Nanobody design against a ribosomal subunit interface protein

The target is the ribosomal subunit interface protein from Bacteria division TA06, possibly a single domain of it.

Target sequence: MKINITARHFDLTSALKEYIEETLTKLERFSNHLIEAHVILEKEGYRHIAEMVLHVNRSTLMAKEESDDMYMAADRAAEKLEKQIKRYEERLKDERHRAGSRNKETQGRR

Starting nanobody, numbered sequentially along the chain: QVQLVESGGGLVQAGGSLRLSCAASGSIGRILAMGWYRQAPGKERELVAAITSRGSTDYADSVKGRFTISRDNAKNTVYLQMNSLKPEDTAVYYCNFHTRPPSSYSSGVYSYWGKGTPVTVSS

In silico complex, binder last:
């Protein structure tokens, strides 16, 4: 998937960029439907905010987390996306199962 | 229990050099990134230098060309070589490690901070 990172009110380091890119790239092990992630990182004093918008087939997933450490905020946001990806994939699996059952029933009547 | 211990700080004249070390004690897990931050009196803590597990480095503009971050993987230790020191570099220097458990992909990040080592650069 494509990853875009925007940092507001602080300089994005290579360390943090590499961490976020690696973390988000690993989410592809849970789905091959991931298209693009938009990451907005913002520092407000000691508050570090990571917002992630993940475009998948037919849907958009998002997480926004806050910590006193930007790595932890990003990690928590990515963890929430992982859970949402797994739920999304389970819904697709269920839809394919129900569609397969309807197709078999329809074929048997034709 | 994990502790980060900084050493190598002290008083030095402008133009001098210091080498900071930070070592982890205890079981720290898998290191993702290490960094040095500093805080001068009345100022917010700021990033000085960071190094990734891949060896990529970043430096604050104010220290580029004068400071070098490095690591010793076998000792779980990060170093900061500080050359051409200026009075503006006077601060307490803190090391920071980010780690994760072996079984985690996008979760389980831990952040550890040292207690700090003071650096004073006199004119």
């Amino acid at each position: 998937m494509k990853i875009n990172i925007t940092a507001r009110h602080f300089d994005l380091t290579s360390a943090l960029k590499e961490y976020i890119e690696e973390t988000l790239t690993k989410l592809e092990r849970f789905s091959n439907h991931l298209i693009e992630a938009h990451v907005i990182l913002e520092k407000e004093g000691y508050r570090h905010i990571a917002e992630m918008v993940l475009h998948v087939n037919r849907s958009t997933l998002m997480a926004k987390e806050e910590s006193d450490d930007m790595y932890m905020a990003a990690d928590r946001a990515a963890e929430k996306l992982e859970k949402q990806i797994k739920r999304y994939e389970e819904r697709l699996k269920d839809e394919r199962h129900r569609a397969g059952s309807r197709n078999k029933e329809t074929q048997g009547r034709r | 229990q994990v502790q980060l211990v900084e050493s190598g700080g002290g008083l030095v004249q402008a133009g001098g050099s210091l080498r900071l070390s930070c070592a982890a004690s205890g079981s720290i897990g898998r290191i993702l990134a290490m960094g040095w931050y500093r805080q001068a009196p009345g100022k917010e803590r700021e990033l000085v230098a960071a190094i990734t597990s891949r060896g990529s480095t970043d430096y604050a503009d104010s220290v580029k060309g004068r400071f070098t971050i490095s690591r010793d993987n076998a000792k779980n230790t990060v170093y900061l070589q500080m050359n051409s020191l200026k009075p503006e570099d006077t601060a307490v220097y803190y090391c920071n490690f980010h780690t994760r458990p072996p079984s985690s992909y996008s979760s389980g990040v831990y952040s550890y901070w040292g207690k700090g080592t003071p650096v004073t650069v006199s004119s």

All structures and outcomes here are computed predictions, and none has been tested experimentally.

The first step is G108Y in the nanobody's CDR3, where the glycine just grazes target D75. The predicted effect is negative, and the starting design remains the incumbent. The variant cannot be placed reliably on the target; the loop may need glycine's flexibility or lack room for a ring.

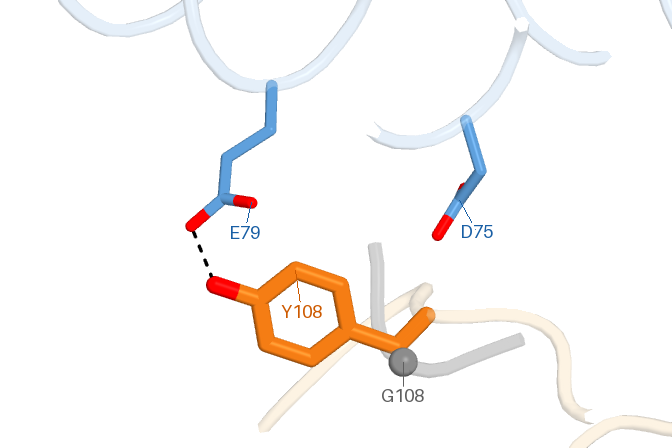
G108Y near target D75 and E79, with the old side chain in gray, the new one in orange and target residues in blue. Here and below, any dashes link polar atoms that lie close in one sampled model; the description keeps to bonds found in a majority of the models.

S56N changes a CDR2 serine that hydrogen bonds to target E18. Predicted binding is about the same, and the mutation is not kept. Asparagine makes the same bond, suggesting that either small donor will do, although the salt bridge from framework E44 to target K43 disappears.

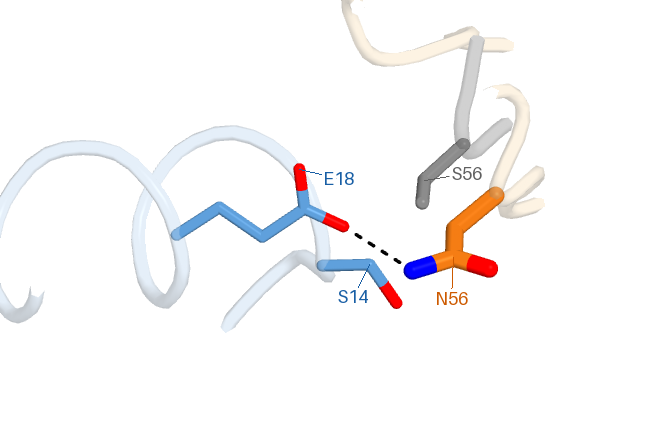
S56N with target S14 and E18.

T52I+Y105W+S106G alters both CDR2 and CDR3. T52 rests against target S14, A15 and E18, while Y105 and S106 only brush target R29 and E82, respectively. The combination is predicted to destabilize the complex greatly and is dropped. No dependable binding mode emerges. T52 has the most contact to lose, but this step cannot separate the mutations.

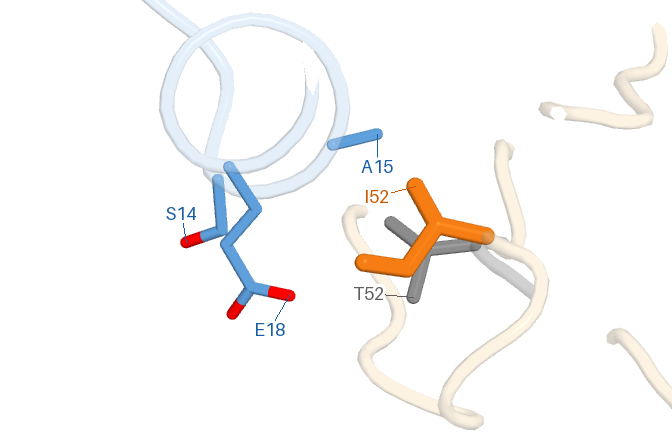
T52I with target S14, A15 and E18.

Y105E replaces only the tyrosine that skims target R29. Predicted binding is essentially unchanged, so the incumbent stands. The glutamate finds no lasting partner, which suggests that this position contributes little.

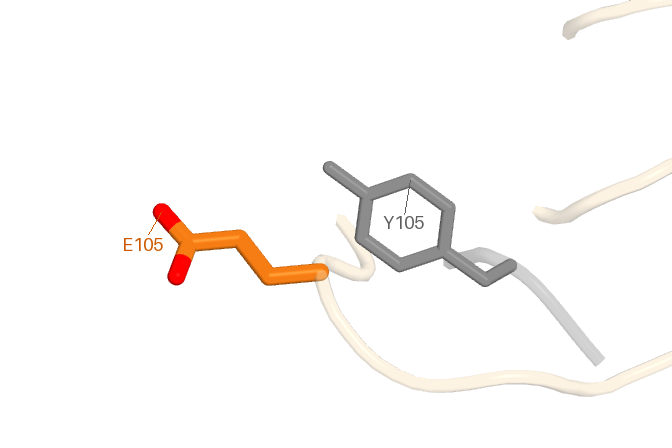
Y105E, with the old binder laid onto the new pose and no target residue close enough to draw.

D58L changes a CDR2 aspartate that lies against target T13 and S14 and hydrogen bonds to both the backbone and side chain of S14. The mutation is predicted to diminish binding sharply and is discarded. The complex is no longer modelled with confidence. S14 sits where a loop enters a helix, a place where exposed backbone NH groups often welcome a carboxylate, and leucine cannot accept their hydrogen bonds.

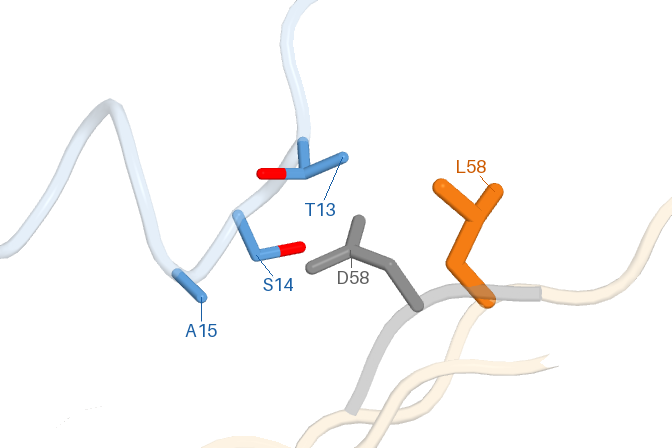
D58L with target T13, S14 and A15.

V109Y enlarges a CDR3 valine nestled among target Y19, Y71, M72 and D75. The predicted effect is roughly neutral, and valine stays. The nanobody shifts, with the tyrosine lying against target T23, D75, A78 and E79. Binder D58 gains a hydrogen bond to target T13, but binder H98 loses its hold on target D69, so the ring seems to trade one set of contacts for another.

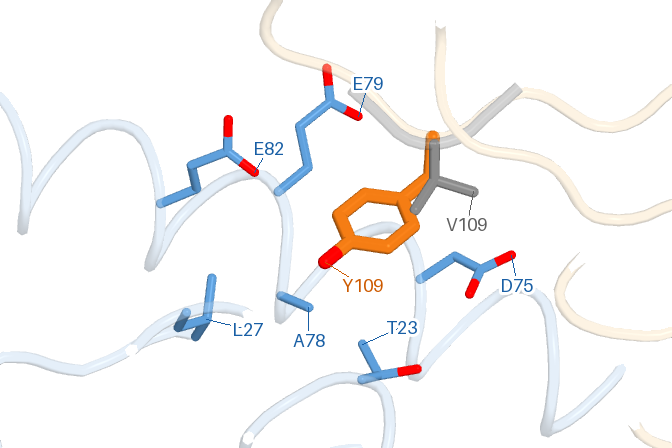
V109Y, with the old binder laid onto the new pose, near target T23, D75, A78 and E79.

D58T puts a small polar residue in place of the aspartate that grips target T13 and S14. Predicted binding is far weaker, and the aspartate is retained. As with leucine, the placement is uncertain. Polarity alone appears insufficient, and the carboxylate's charge or geometry probably matters.

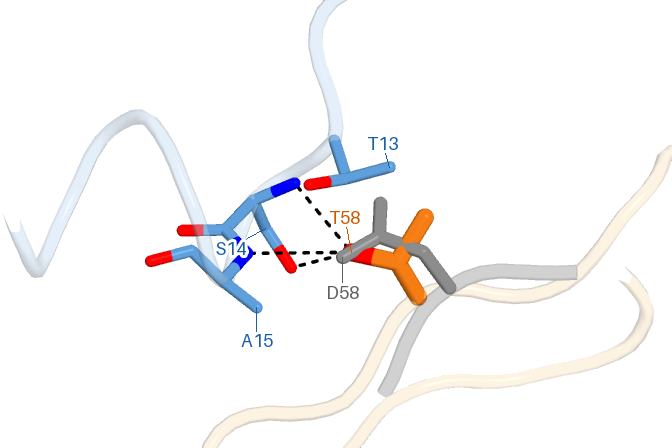
D58T with target T13, S14 and A15.

In S56K+Y105E+S111R, the old S56 hydrogen bonds to target E18, Y105 grazes target R29, and S111 in CDR3 hydrogen bonds to target D69. Predicted binding holds about level, and the set is not adopted. K56 contacts target S14 and forms a salt bridge with E18, R111 forms salt bridges with target D68 and D69, and E105 has no stable partner. Exposed ion pairs may barely repay the cost of shedding water and immobilizing long side chains.

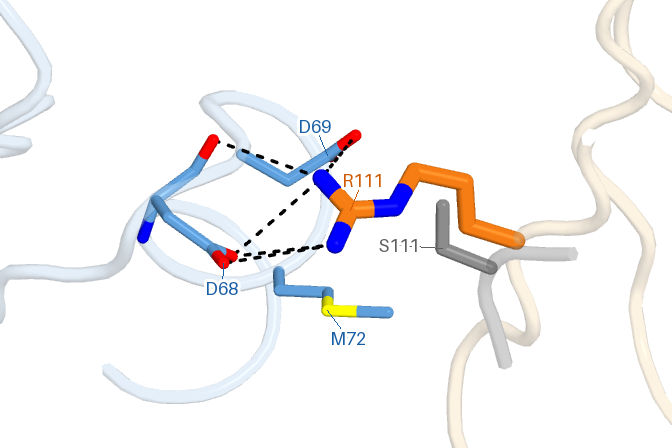
S111R with target D68, D69 and M72.

T57A trims a CDR2 threonine that has only glancing contact with target S14. It is predicted to stabilize the complex, and this variant becomes the incumbent. The alanine makes no persistent contact with the target, so the contacts do not explain the gain. An effect on the shape of CDR2 is one possibility.

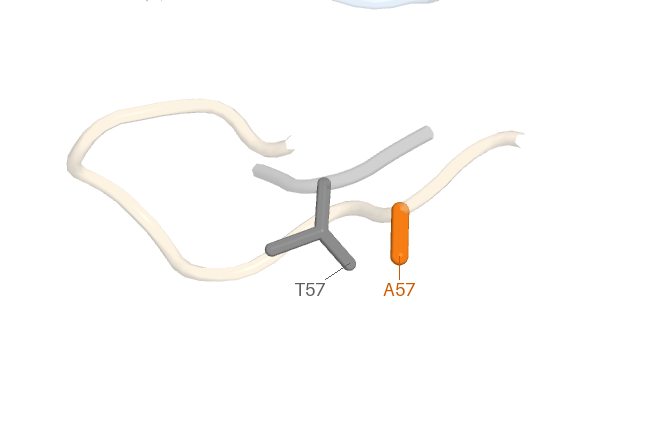
T57A, with no target residue close enough to draw.

S56E+D58Q+G108Y comes next. In the incumbent, S56 lightly touches target S14 and E18, D58 hydrogen bonds to S14, and G108 grazes target D75. The predicted effect is strongly negative, and the set is dropped. No reliable complex is obtained. Losing the aspartate, repeating G108Y and placing an acid near target E18 could each contribute.

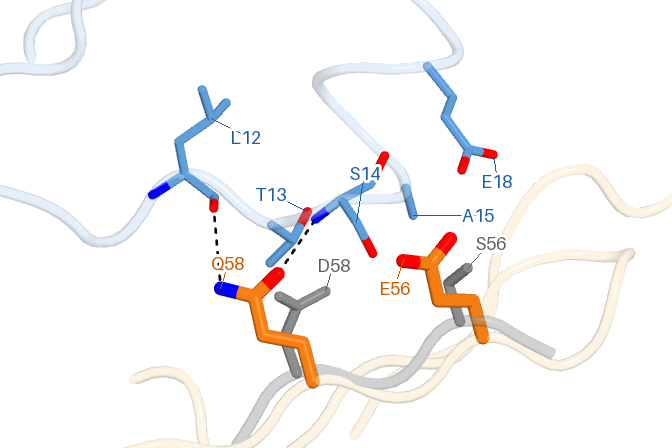
D58Q and S56E with target T13, S14, A15 and E18.

D58Y+S107P+V109I changes the aspartate at target T13 and S14, a CDR3 serine with no regular partner, and the valine among target Y19, Y71, M72 and D75. Together they are predicted to diminish binding greatly, so the incumbent stays. The nanobody's position is left unresolved. Removing D58 could account for this, leaving the merits of S107P and V109I unknown.

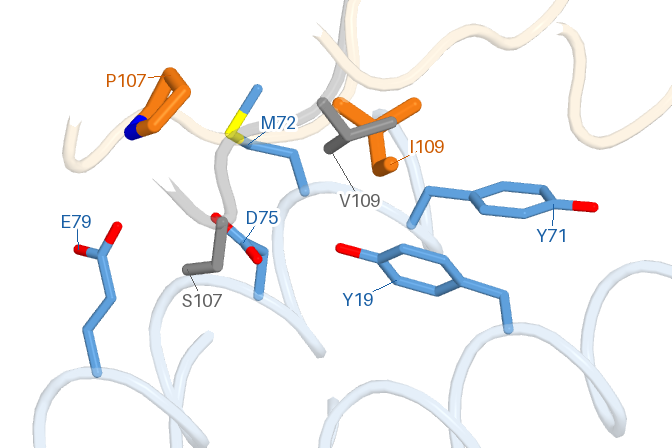
V109I and S107P with target Y19, Y71, M72, D75 and E79.

L32I swaps a CDR1 leucine that leans on target Y19 for its isomer. Predicted binding hardly moves, and the mutation is not carried forward. Isoleucine keeps the Y19 contact, and the backbone of binder G108 gains a hydrogen bond to target D75. Either aliphatic shape seems able to cover the aromatic ring.

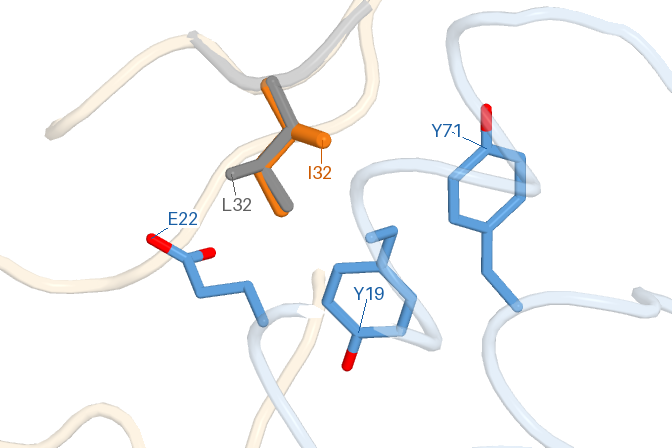
L32I with target Y19, E22 and Y71.

T52H+H98R+R100V changes the threonine against target S14, A15 and E18, along with two CDR3 residues. H98 hydrogen bonds to target D69 and lies against D69 and Y71. R100 here forms a salt bridge with target E22 and a hydrogen bond with T23, close to the like charge of K26. Predicted binding is much weaker, and the set is discarded. There is no trustworthy placement to inspect. Larger residues at 52 and 98 may crowd the interface, but no single mutation can be blamed.

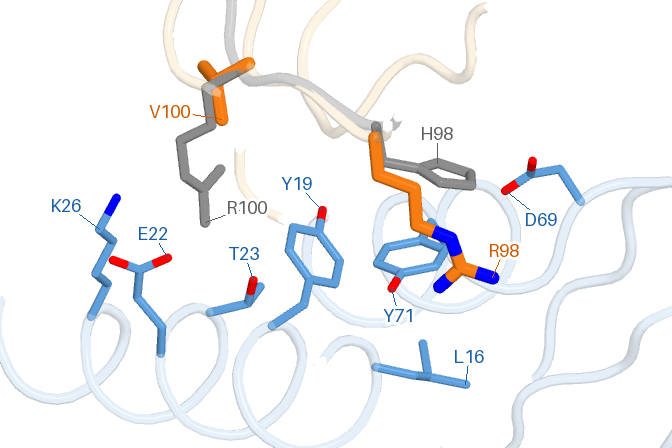
H98R and R100V with target Y19, E22, T23, K26, D69 and Y71.

T52I is now made alone, at the threonine touching target S14, A15 and E18. It is predicted to destabilize the complex severely and is not kept. The binding mode again becomes uncertain, so this mutation could by itself explain the result of T52I+Y105W+S106G. Isoleucine adds bulk and removes a hydroxyl, which probably suits neither the close approach to the helix nor the charge of E18.

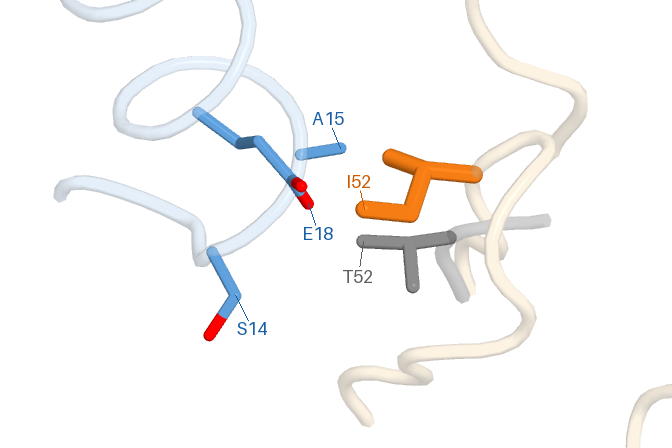
T52I with target S14, A15 and E18.

R100K keeps the positive charge of the arginine that bonds to target E22 and T23 near K26. The predicted effect is negligible, and the incumbent is unchanged. Lysine instead lies along target Y19 and forms a salt bridge with D75. The easy exchange suggests that no particular ion pair is essential here.

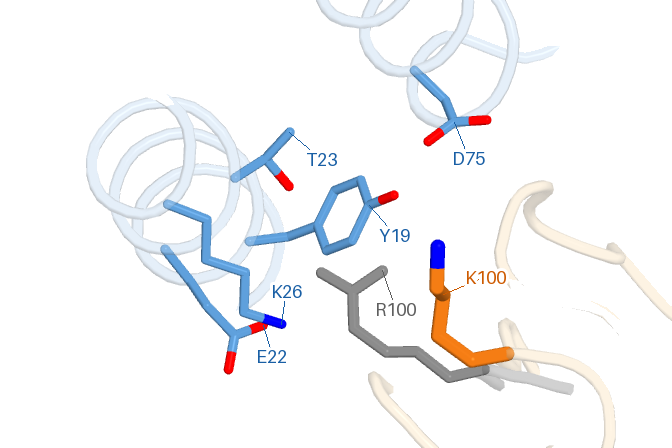
R100K with target Y19, E22, T23, K26 and D75.

T52S removes a methyl group from the threonine that meets target S14, A15 and E18. It is predicted to boost binding greatly and joins T57A in the incumbent. Serine stays against A15 and hydrogen bonds to E18. Binder R54 and S56 also engage E18, and binder A33 reaches target Y71, while R100 lets go of target E22 and T23 and V109 leaves Y71. The smaller residue probably lets CDR2 settle closer to the helix, consistent with the result for isoleucine.

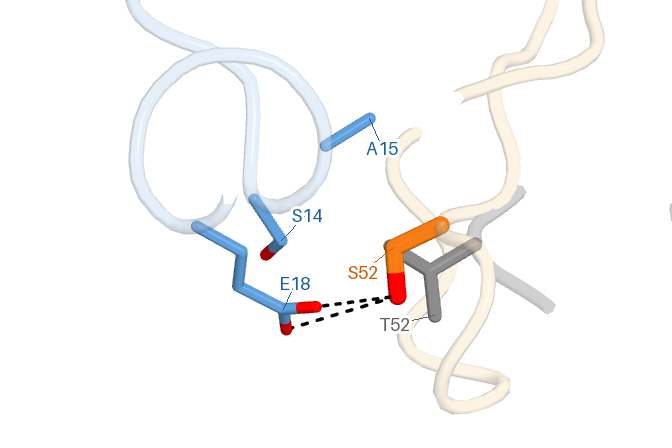
T52S with target S14, A15 and E18.

H98F replaces the histidine that hydrogen bonds to target D69 and rests against D69 and Y71. Predicted binding is far weaker, so histidine stays. Phenylalanine keeps the Y71 contact but loses D69. Binder V109 also leaves target Y19, and binder R54 replaces R30 in pairing with target E22. A ring alone seems inadequate, probably because it offers the D69 carboxylate no hydrogen bond donor.

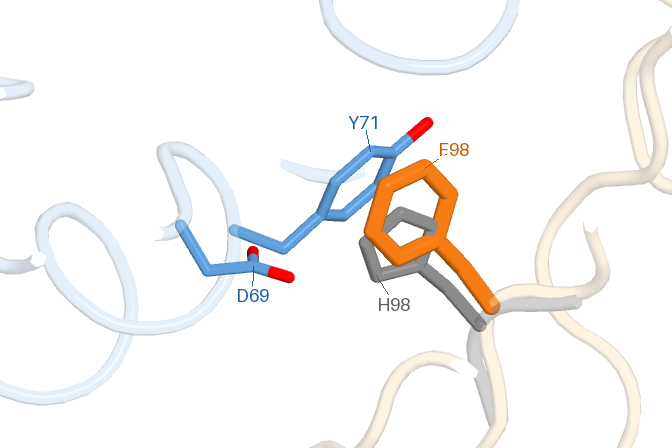
H98F with target D69 and Y71.

R30E+H98M+V109H reverses the charge of a CDR1 arginine that pairs with target E22 near K26, and replaces both the histidine at target D69 and Y71 and the valine now touching target Y19 and D75. The predicted effect is heavily negative, and none is kept. The variant has no well-defined position on the target. Repulsion from E22, loss of the D69 bond and a polar ring in the valine's place are all plausible causes.

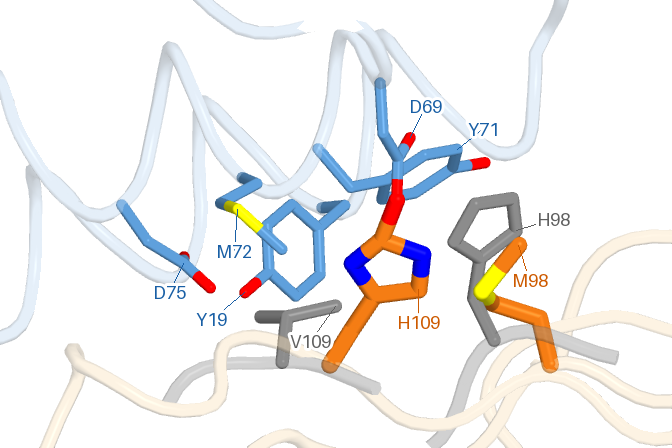
V109H and H98M with target Y19, D69, Y71, M72 and D75.

L32I+S56N+R100L changes the leucine on target Y19, the serine bonded to target E18, and the arginine that now pairs with target D75 while sitting close to K26. Predicted binding is stronger, and all three enter the incumbent. I32 touches both Y19 and Y71, N56 keeps the E18 bond, and L100 only skims Y19 and K26. Binder V109 regains target Y71 and M72. Relief of repulsion from K26 and snugger hydrophobic contact may outweigh the lost salt bridge. L32I and S56N were each neutral in earlier backgrounds, but R100L has not been tried alone, so the credit stays with the set.

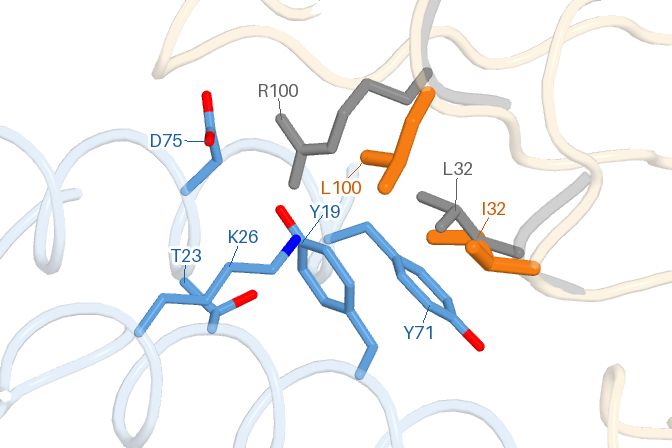
L32I and R100L with target Y19, T23, K26, Y71 and D75.

The best design is L32I+T52S+S56N+T57A+R100L. Its interface is modelled with confidence, and its predicted binding is far stronger than that of the starting nanobody.

Final sequence: QVQLVESGGGLVQAGGSLRLSCAASGSIGRIIAMGWYRQAPGKERELVAAISSRGNADYADSVKGRFTISRDNAKNTVYLQMNSLKPEDTAVYYCNFHTLPPSSYSSGVYSYWGKGTPVTVSS

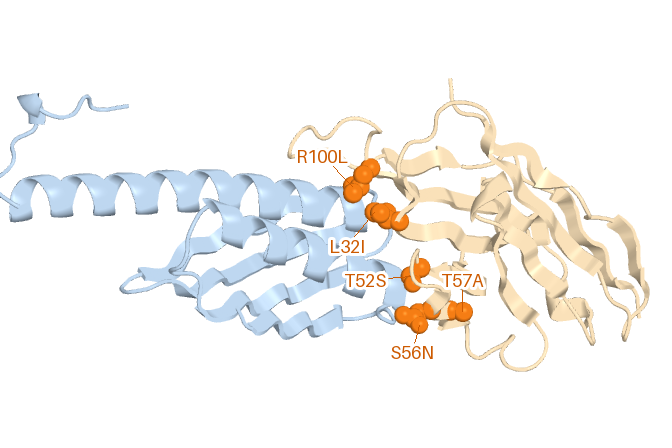
The whole final complex, with the target in pale blue, the binder in pale orange and the side chains that differ from the start as orange spheres.

Against this target, the predictions favor a hydrophobic center held between precise polar contacts. In CDR2, they favor aspartate at 58 for target T13 and S14, and a small hydroxyl-bearing residue at 52, best serine, against target A15 and E18. Binder R54 and a donor at 56 complete the contacts with E18, and alanine is preferred to threonine at 57. On the other side, histidine at 98 and serine at 111 hydrogen bond to target D69. Between them, the compact nonpolar residues I32, A33 and V109 cover the patch formed by target Y19, Y71 and M72. Binder R30 pairs with target E22, the backbone of G108 bonds to target D75, and position 100, near target K26, does not appear to need a positive charge.

The predictions argue against replacing D58, adding bulk at 52 or 108, and giving up the hydrogen bond donor at 98. Extra salt bridges at 56 and 111, tried within one combination, bring no predicted gain, whereas the largest predicted improvement comes from removing a methyl group where CDR2 meets the target helix.